Designing a minibinder against a WXG100 family protein

The target was a bacterial WXG100 family type VII secretion protein: MLSSVILFSAPRVGAAGRTGNAATPTSHRAERTDSMGLTLGLTPEEMRTLARQFTTKAGEVRAIEASITNLLEGTSWTGRRASEFRSAWNGPFRRSLAQLAEELDKNAGYINDVTTSTESALN

The starting binder had 65 residues: MTPEERKRLKRDLEELGERLDEAREIAEKSRRFRRFRKSAEVALIKDARASRDLEREFEREFGNE

Computed backbone of the complex, before any changes:
């Protein structure tokens, strides 16, 4: 996990050490999104950029999968190694890549939904 | 397989690996956010490994041309 273990556990010492710094009056009622954004270092715009990166990778994975599949279908490569290569590719790996691309798109949608809800609560 | 087809397959396999590695880096950033599903991260690792295995099989077949 990217440095987030400390963020999940949120060192109590840091929070306790700054209780005298009530200059951040929203800390206790800090909008859950602002608090998460500050803790994770991501603004709503950065969150949308992250979601877009997932969507872009999903499209790229799908495009490369199609290119490799077409090449393997169109080439005259035969023999035991060719059969094993095609079996590995056309069997589980293509399905895994298709499922992965779908998961990447779902994560992008989830991030966008959270970002939109966050922006609405913040107004 | 023609030399042109070998170059295309090699390039596509390399690009797939690179895109999967990039997707893993993006996934690691989103883990701090708690929004990336663990099943997708496990799939990314598995697919990146499978992609590298296929690259090695390709080089074993065609690397000594």
């Amino acid at each position: 996990m990217l440095s987030s273990v400390i963020l999940f556990s949120a060192p109590r010492v840091g929070a306790a050490g700054r209780t005298g710094n009530a200059a951040t009056p929203t800390s206790h009622r800090a909008e859950r999104t602002d608090s998460m954004g500050l803790t994770l270092g991501l603004t709503p715009e950065e969150m949308r950029t992250l979601a877009r990166q997932f969507t872009t990778k999903a499209g790229e994975v799908r495009a490369i999968e199609a290119s490799i599949t077409n090449l393997l279908e169109g080439t005259s490569w035969t023999g035991r190694r060719a059969s094993e290569f095609r079996s590995a590719w056309n069997g589980p790996f293509r399905r895994s890549l298709a499922q992965l691309a779908e998961e990447l798109d779902k994560n992008a949608g989830y991030i966008n939904d959270v970002t939109t809800s966050t922006e609405s609560a913040l107004n | 397989m023609t030399p042109e087809e070998r170059k295309r397959l090699k390039r596509d396999l390399e690009e797939l690996g690179e895109r999967l590695d990039e997707a893993r880096e993006i996934a690691e950033k989103s883990r701090r956010f708690r929004r990336f599903r663990k099943s997708a991260e496990v799939a990314l690792i598995k697919d990146a490994r499978a992609s590298r295995d296929l690259e090695r099989e390709f080089e074993r077949e065609f690397g000594n041309e």

The site was a long, mostly helical surface. Its hydrophobic stripe included the target's Phe54, Ile64, Ile68, Leu71, Phe85, Phe93, Leu97 and Leu100, bordered by charged residues such as Lys57, Glu60, Arg81 and Glu103. The binder laid two helices, joined by a short loop, along this surface.

All structures and binding effects here came from computation, not from experiment. Each mutant carried replacements in the working design, meaning the best binder up to that point.

1. Changing phenylalanine 36 to methionine was predicted to boost binding greatly. In the binder's loop, the ring had touched the target's Phe54, Leu104 and Asn107, and methionine kept only Phe54. Next door, however, binder Arg35 gained a backbone hydrogen bond to target Asn107 and a contact with Ile111. The flexible side chain may have let the loop settle better. This mutant became the working design.

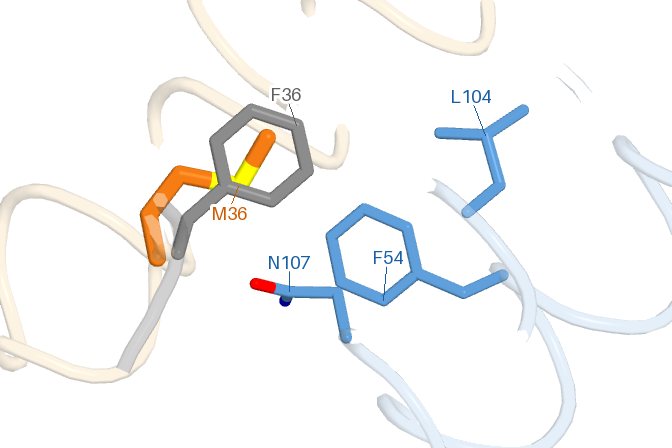
Phenylalanine 36 (gray) to methionine (orange), with the target's Phe54, Leu104 and Asn107 in blue. Throughout, dashed lines are the polar contacts of just the one model drawn; the discussion ignores those that don't recur across predictions.

2. With aspartate 47 to proline, the modelled interface deteriorated. In the second helix, proline still met the target's Ser96, Leu97 and Leu100, but gave up Phe93 and the hydrogen bond to Ser96. Those losses, or proline's tendency to strain a helix, could have been responsible.

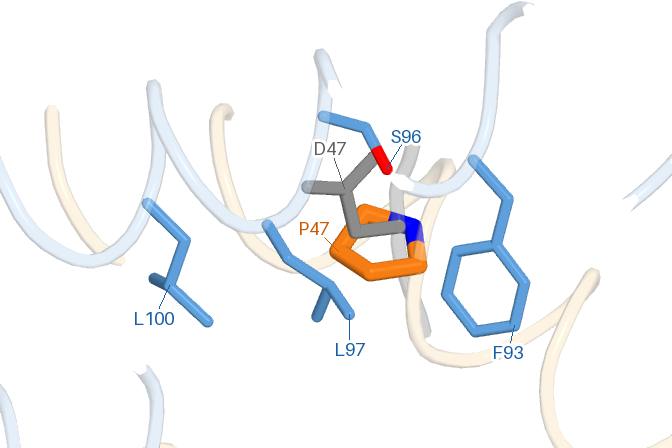
Aspartate 47 to proline, beside target Phe93, Ser96, Leu97 and Leu100.

3. Alanine 40 to valine was computed to be unfavorable. Both side chains, early in the second helix, rested against target Glu103, but binder Arg35 lost its hydrogen bond to target Asn107 and its contact with Val114. The branched valine probably nudged the nearby loop.

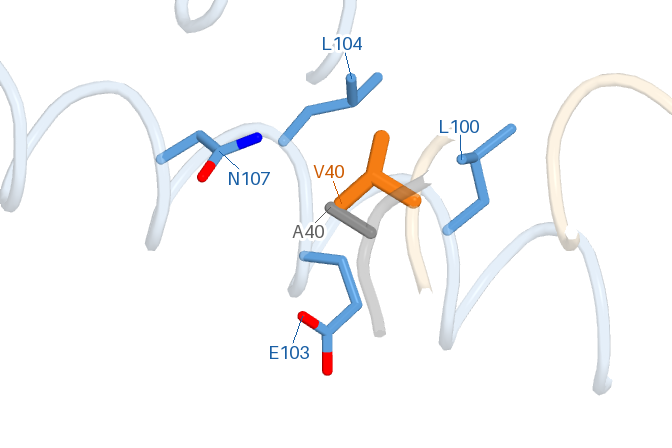
Alanine 40 to valine, among target Leu100, Glu103, Leu104 and Asn107.

4. Glutamate 15 to alanine, arginine 35 to glycine, aspartate 47 to proline and alanine 48 to isoleucine together left predicted binding about the same. Glycine shed arginine's contacts with target Met47, Asn107, Ile111 and Val114, binder Ala15 only grazed target Ile64, and Ile48 on the binder found no lasting partner. Binder Met36 reached target Asn107 and Tyr110, perhaps in compensation. The replacements were not kept.

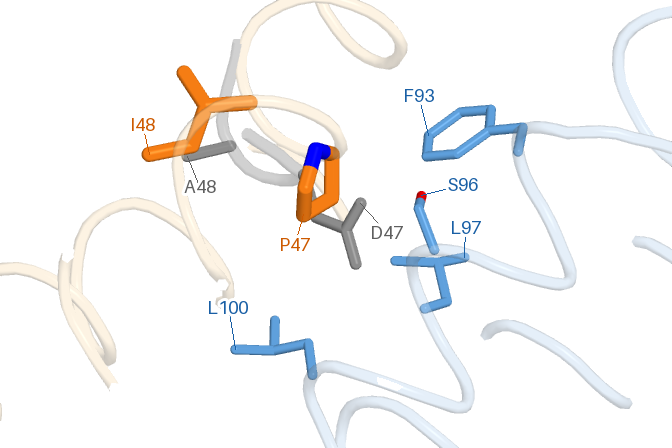
Aspartate 47 to proline and alanine 48 to isoleucine, with target Phe93, Ser96, Leu97 and Leu100.

5. A mutant combining leucine 9 to valine, lysine 29 to glutamate, arginine 37 to lysine and glutamate 57 to tyrosine was predicted to bind far more weakly. The binder sat differently, with position 9 leaving the target's Ile68, Leu71 and Phe85 for Ser76 and Trp77. Although still positive, binder Lys37 lacked arginine's salt bridge to target Glu103 and held only Tyr110. No single replacement could be blamed.

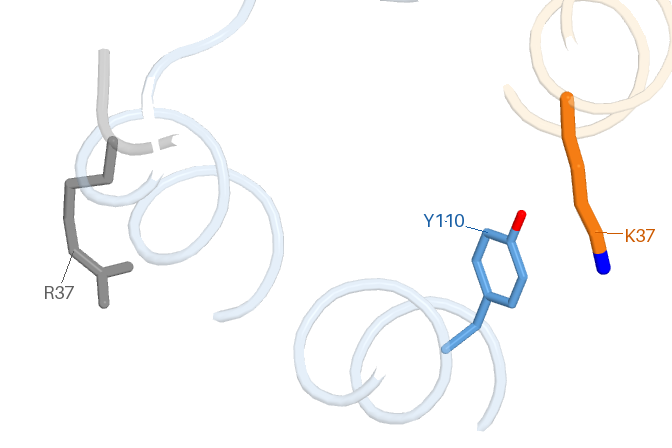
Arginine 37 to lysine near target Tyr110, with the two binders superimposed.

6. The modelled interface deteriorated sharply with leucine 16 to isoleucine, alanine 23 to tryptophan, serine 39 to arginine and aspartate 47 to methionine. The binder shifted, and positions 39 and 47 lost their hydrogen bonds to target Glu103 and Ser96. Binder Ile16 no longer reached target Trp89 or Leu97. The new tryptophan found target Val61, Ile64 and Leu100, apparently too little to offset the losses.

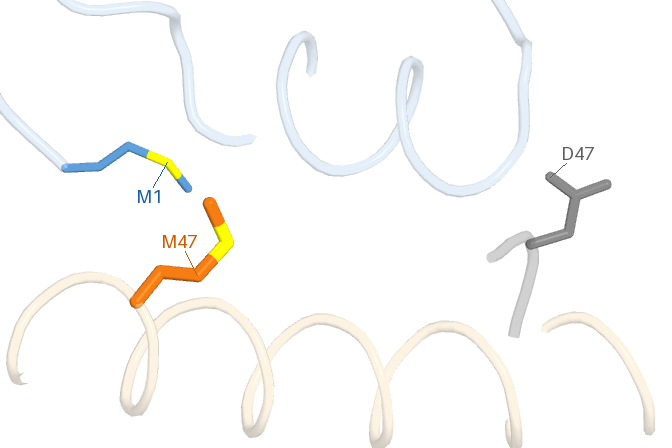
Aspartate 47 to methionine, with the binders superimposed and the target's Met1 drawn.

7. Methionine 1 to leucine, isoleucine 26 to serine, arginine 37 to lysine and phenylalanine 58 to tyrosine were jointly computed to be highly unfavorable. The binder could not be placed reliably, so its new contacts were unknown. Its Ile26 had lain against target Gln53, Phe54 and Lys57, and its Arg37 had paired with target Glu103. Disturbing either might have contributed.

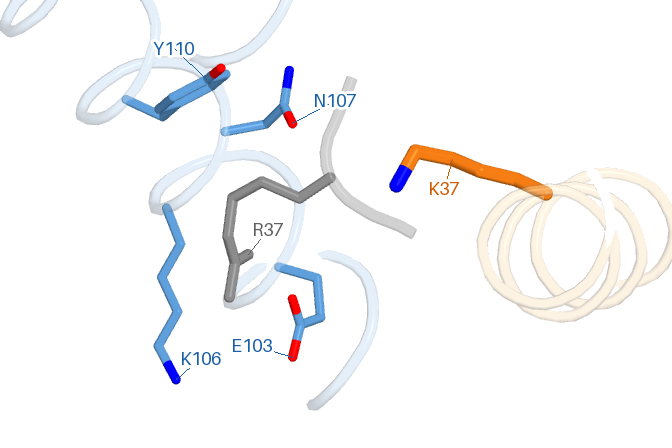
Arginine 37 to lysine, overlaid on the working design beside target Glu103, Lys106, Asn107 and Tyr110.

8. Alanine 43 to glycine was predicted to diminish binding. The alanine methyl group, in the second helix, had leaned on target Leu100, which glycine scarcely reached. Glycine also favors helices less, so both packing and helix stability may have suffered.

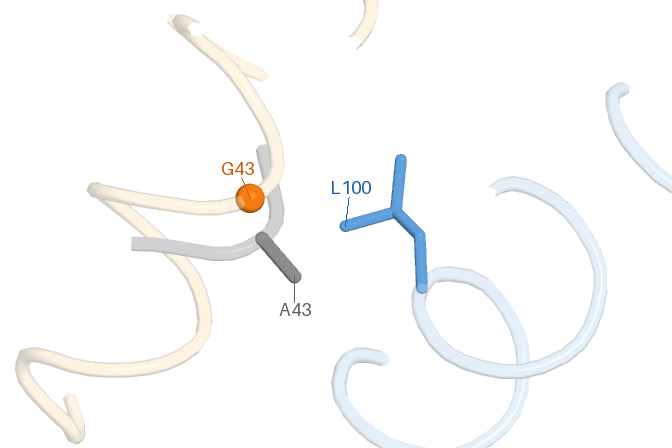
Alanine 43 to glycine, facing target Leu100.

9. The serine 51 to alanine mutant was predicted to bind more weakly. Either residue in this second-helix position touched target Phe93, although binder Ala43 lost its contact with target Leu100. The local contacts did not explain the result.

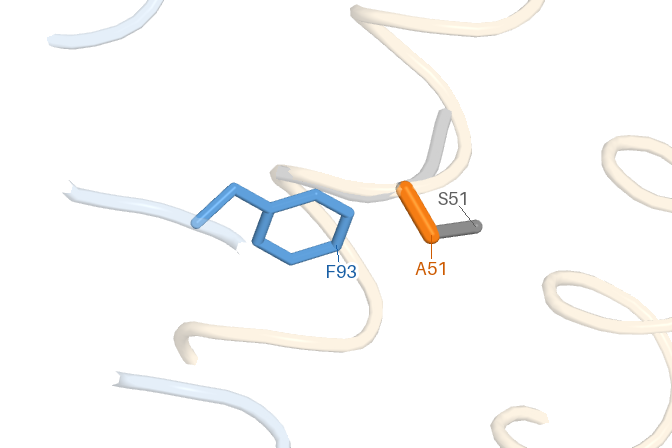
Serine 51 to alanine at target Phe93, with the binders superimposed.

10. Alanine 40 to leucine was computed to be strongly unfavorable. Leucine left target Glu103 and reached Phe54, Leu104 and Asn107, while binder Arg35 lost target Ile111, Val114 and the hydrogen bond to Asn107. As with valine, added bulk here seemed to come at the loop's expense.

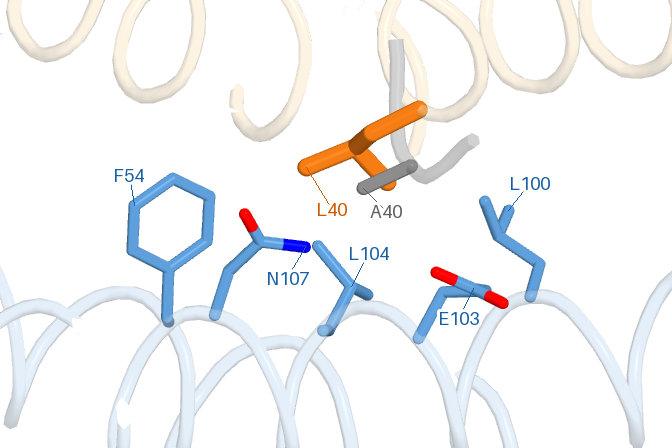
Alanine 40 to leucine, among target Phe54, Leu100, Glu103, Leu104 and Asn107.

11. Together, alanine 23 to tryptophan, serine 30 to tyrosine, arginine 32 to tryptophan and leucine 44 to methionine were predicted to diminish binding greatly. All three new rings on the first helix found target leucines, and the methionine retained target Leu100. Yet binder Phe33 lost target Leu42, and binder Arg35 again lost its hydrogen bond. The combined bulk may have disturbed the fit.

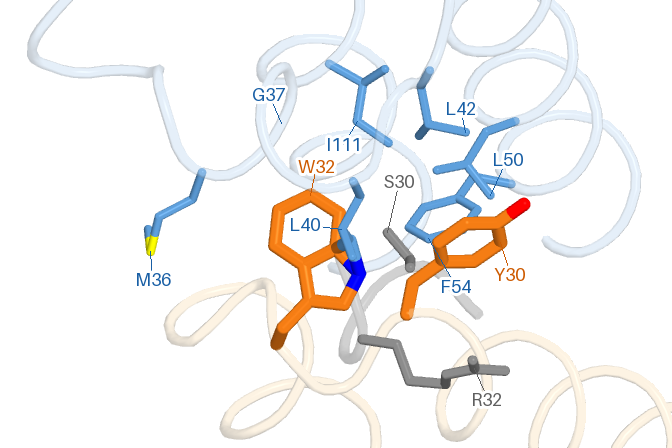
Serine 30 to tyrosine and arginine 32 to tryptophan, with target residues including Leu40, Leu42, Leu50 and Phe54.

12. Arginine 8 to histidine was computed to be roughly neutral. Both first-helix side chains lay against target Leu71, suggesting that this contact did not need arginine's length or charge. The working design kept its arginine.

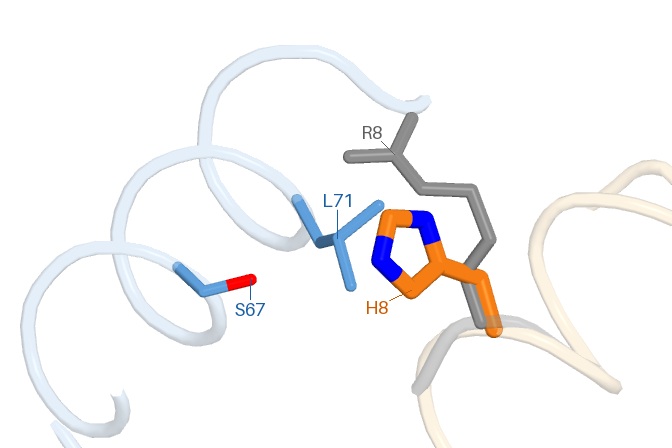
Arginine 8 to histidine, beside target Ser67 and Leu71.

13. With methionine 1 to alanine, isoleucine 26 to leucine, phenylalanine 58 to tyrosine and phenylalanine 62 to alanine, the modelled interface deteriorated severely. No trustworthy arrangement of the complex emerged. The binder's Met1 and Phe62 had both touched target Trp77, so trimming them may have released that end, though the other replacements could also have mattered.

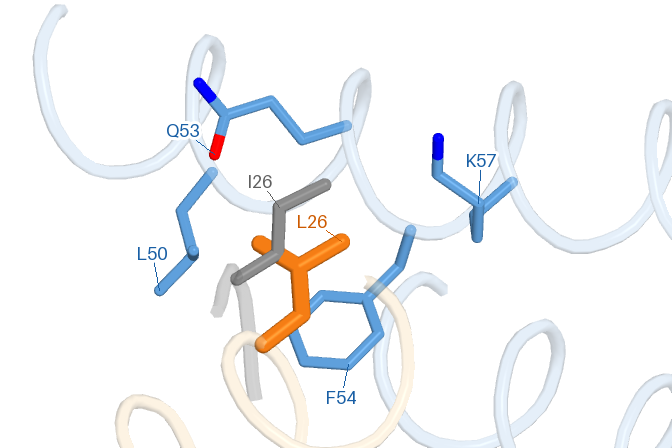
Isoleucine 26 to leucine, with target Leu50, Gln53, Phe54 and Lys57.

14. Leucine 9 to glutamine gave a mutant predicted to bind far more weakly, with its position on the target left uncertain. This first-helix leucine had nestled among the target's Ile68, Leu71 and Phe85. A polar amide probably suited that oily patch poorly, since burying it without hydrogen-bond partners is costly.

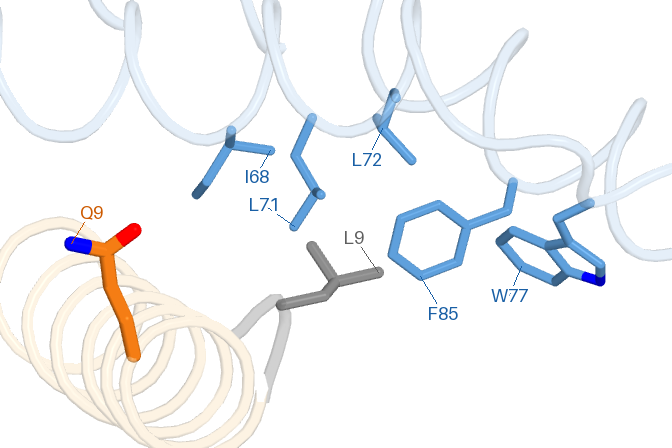
Leucine 9 to glutamine, overlaid on the working design among target Ile68, Leu71, Leu72, Trp77 and Phe85.

15. With aspartate 12 to leucine, serine 30 to alanine, phenylalanine 33 to glutamate and aspartate 47 to proline, the modelled interface improved. Binder Leu12 gave up a hydrogen bond to target Ser67 but set a nonpolar side chain against Ser67 and Ile68, while binder Ala30 kept target Phe54. Binder Glu33 hydrogen-bonded to the backbone of target Leu42 and touched Met47. Proline had been unfavorable alone, so the gain probably arose from the other replacements or from their combination with it. All four entered the working design.

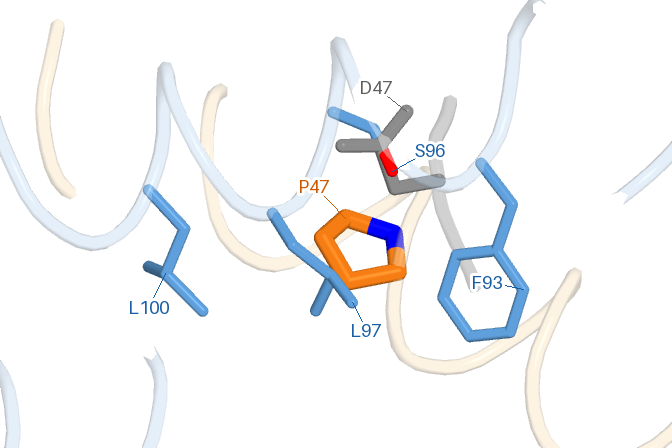
Aspartate 47 to proline, facing target Phe93, Ser96, Leu97 and Leu100.

16. Arginine 37 to glutamine, leucine 54 to serine, phenylalanine 58 to tryptophan and arginine 60 to tryptophan were predicted to diminish binding greatly. The binder shifted, and none of the new side chains held a stable contact. Losing binder Arg37's salt bridge to target Glu103, and binder Leu54's hold on target Phe85 and Phe93, plausibly contributed.

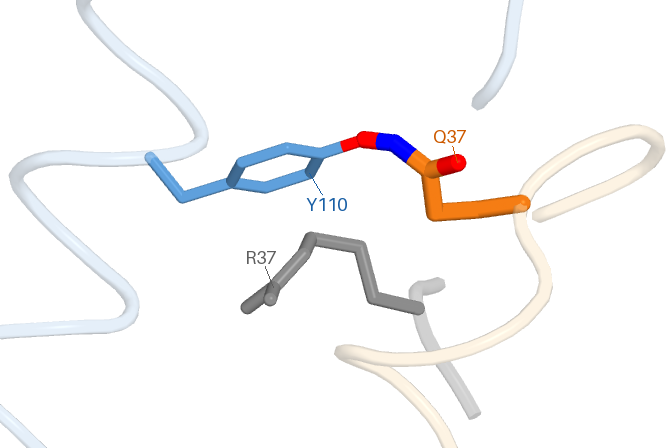
Arginine 37 to glutamine near target Tyr110, with the binders superimposed.

The best design overall was mutant 15, predicted to bind far more tightly than the starting binder. It carried the new residues Leu12, Ala30, Glu33, Met36 and Pro47: MTPEERKRLKRLLEELGERLDEAREIAEKARRERRMRKSAEVALIKPARASRDLEREFEREFGNE

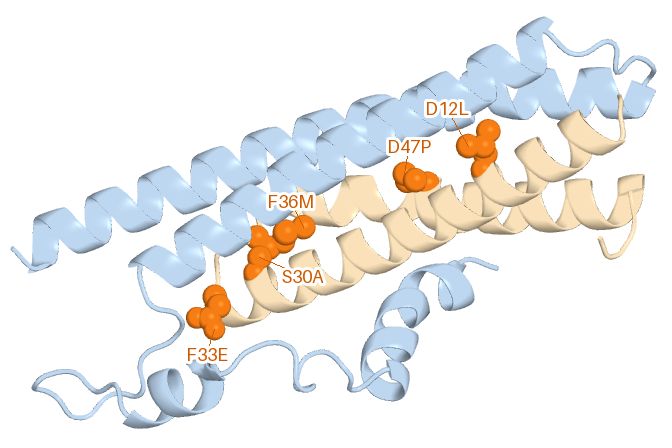
The final complex, with the target in pale blue, the binder in pale orange and the replaced side chains as orange spheres.

The predictions favored a binder that covered the target's hydrophobic stripe with nonpolar side chains. The clearest case was binder Leu9, against target Leu71 and Phe85. The binder's Leu16 and Leu54 met target Phe93, its Ile26 met target Phe54, and its Met1 and Phe62 met target Trp77, although these were only changed in groups. In the binder's loop, methionine was preferred to phenylalanine at 36. Along the second helix, the preferred residues were small: alanine at 40 and 43, and serine at 51.

The favored design also made polar contacts around that stripe. Its Arg37 and Ser39 engaged target Glu103, its loop backbone bonded to target Asn107, and its Glu33 bonded to the backbone of target Leu42. The predictions argued against glutamine at binder position 9, extra bulk at 40, glycine at 43, alanine at 51, proline at 47 on its own, and several large rings added to the first helix at once.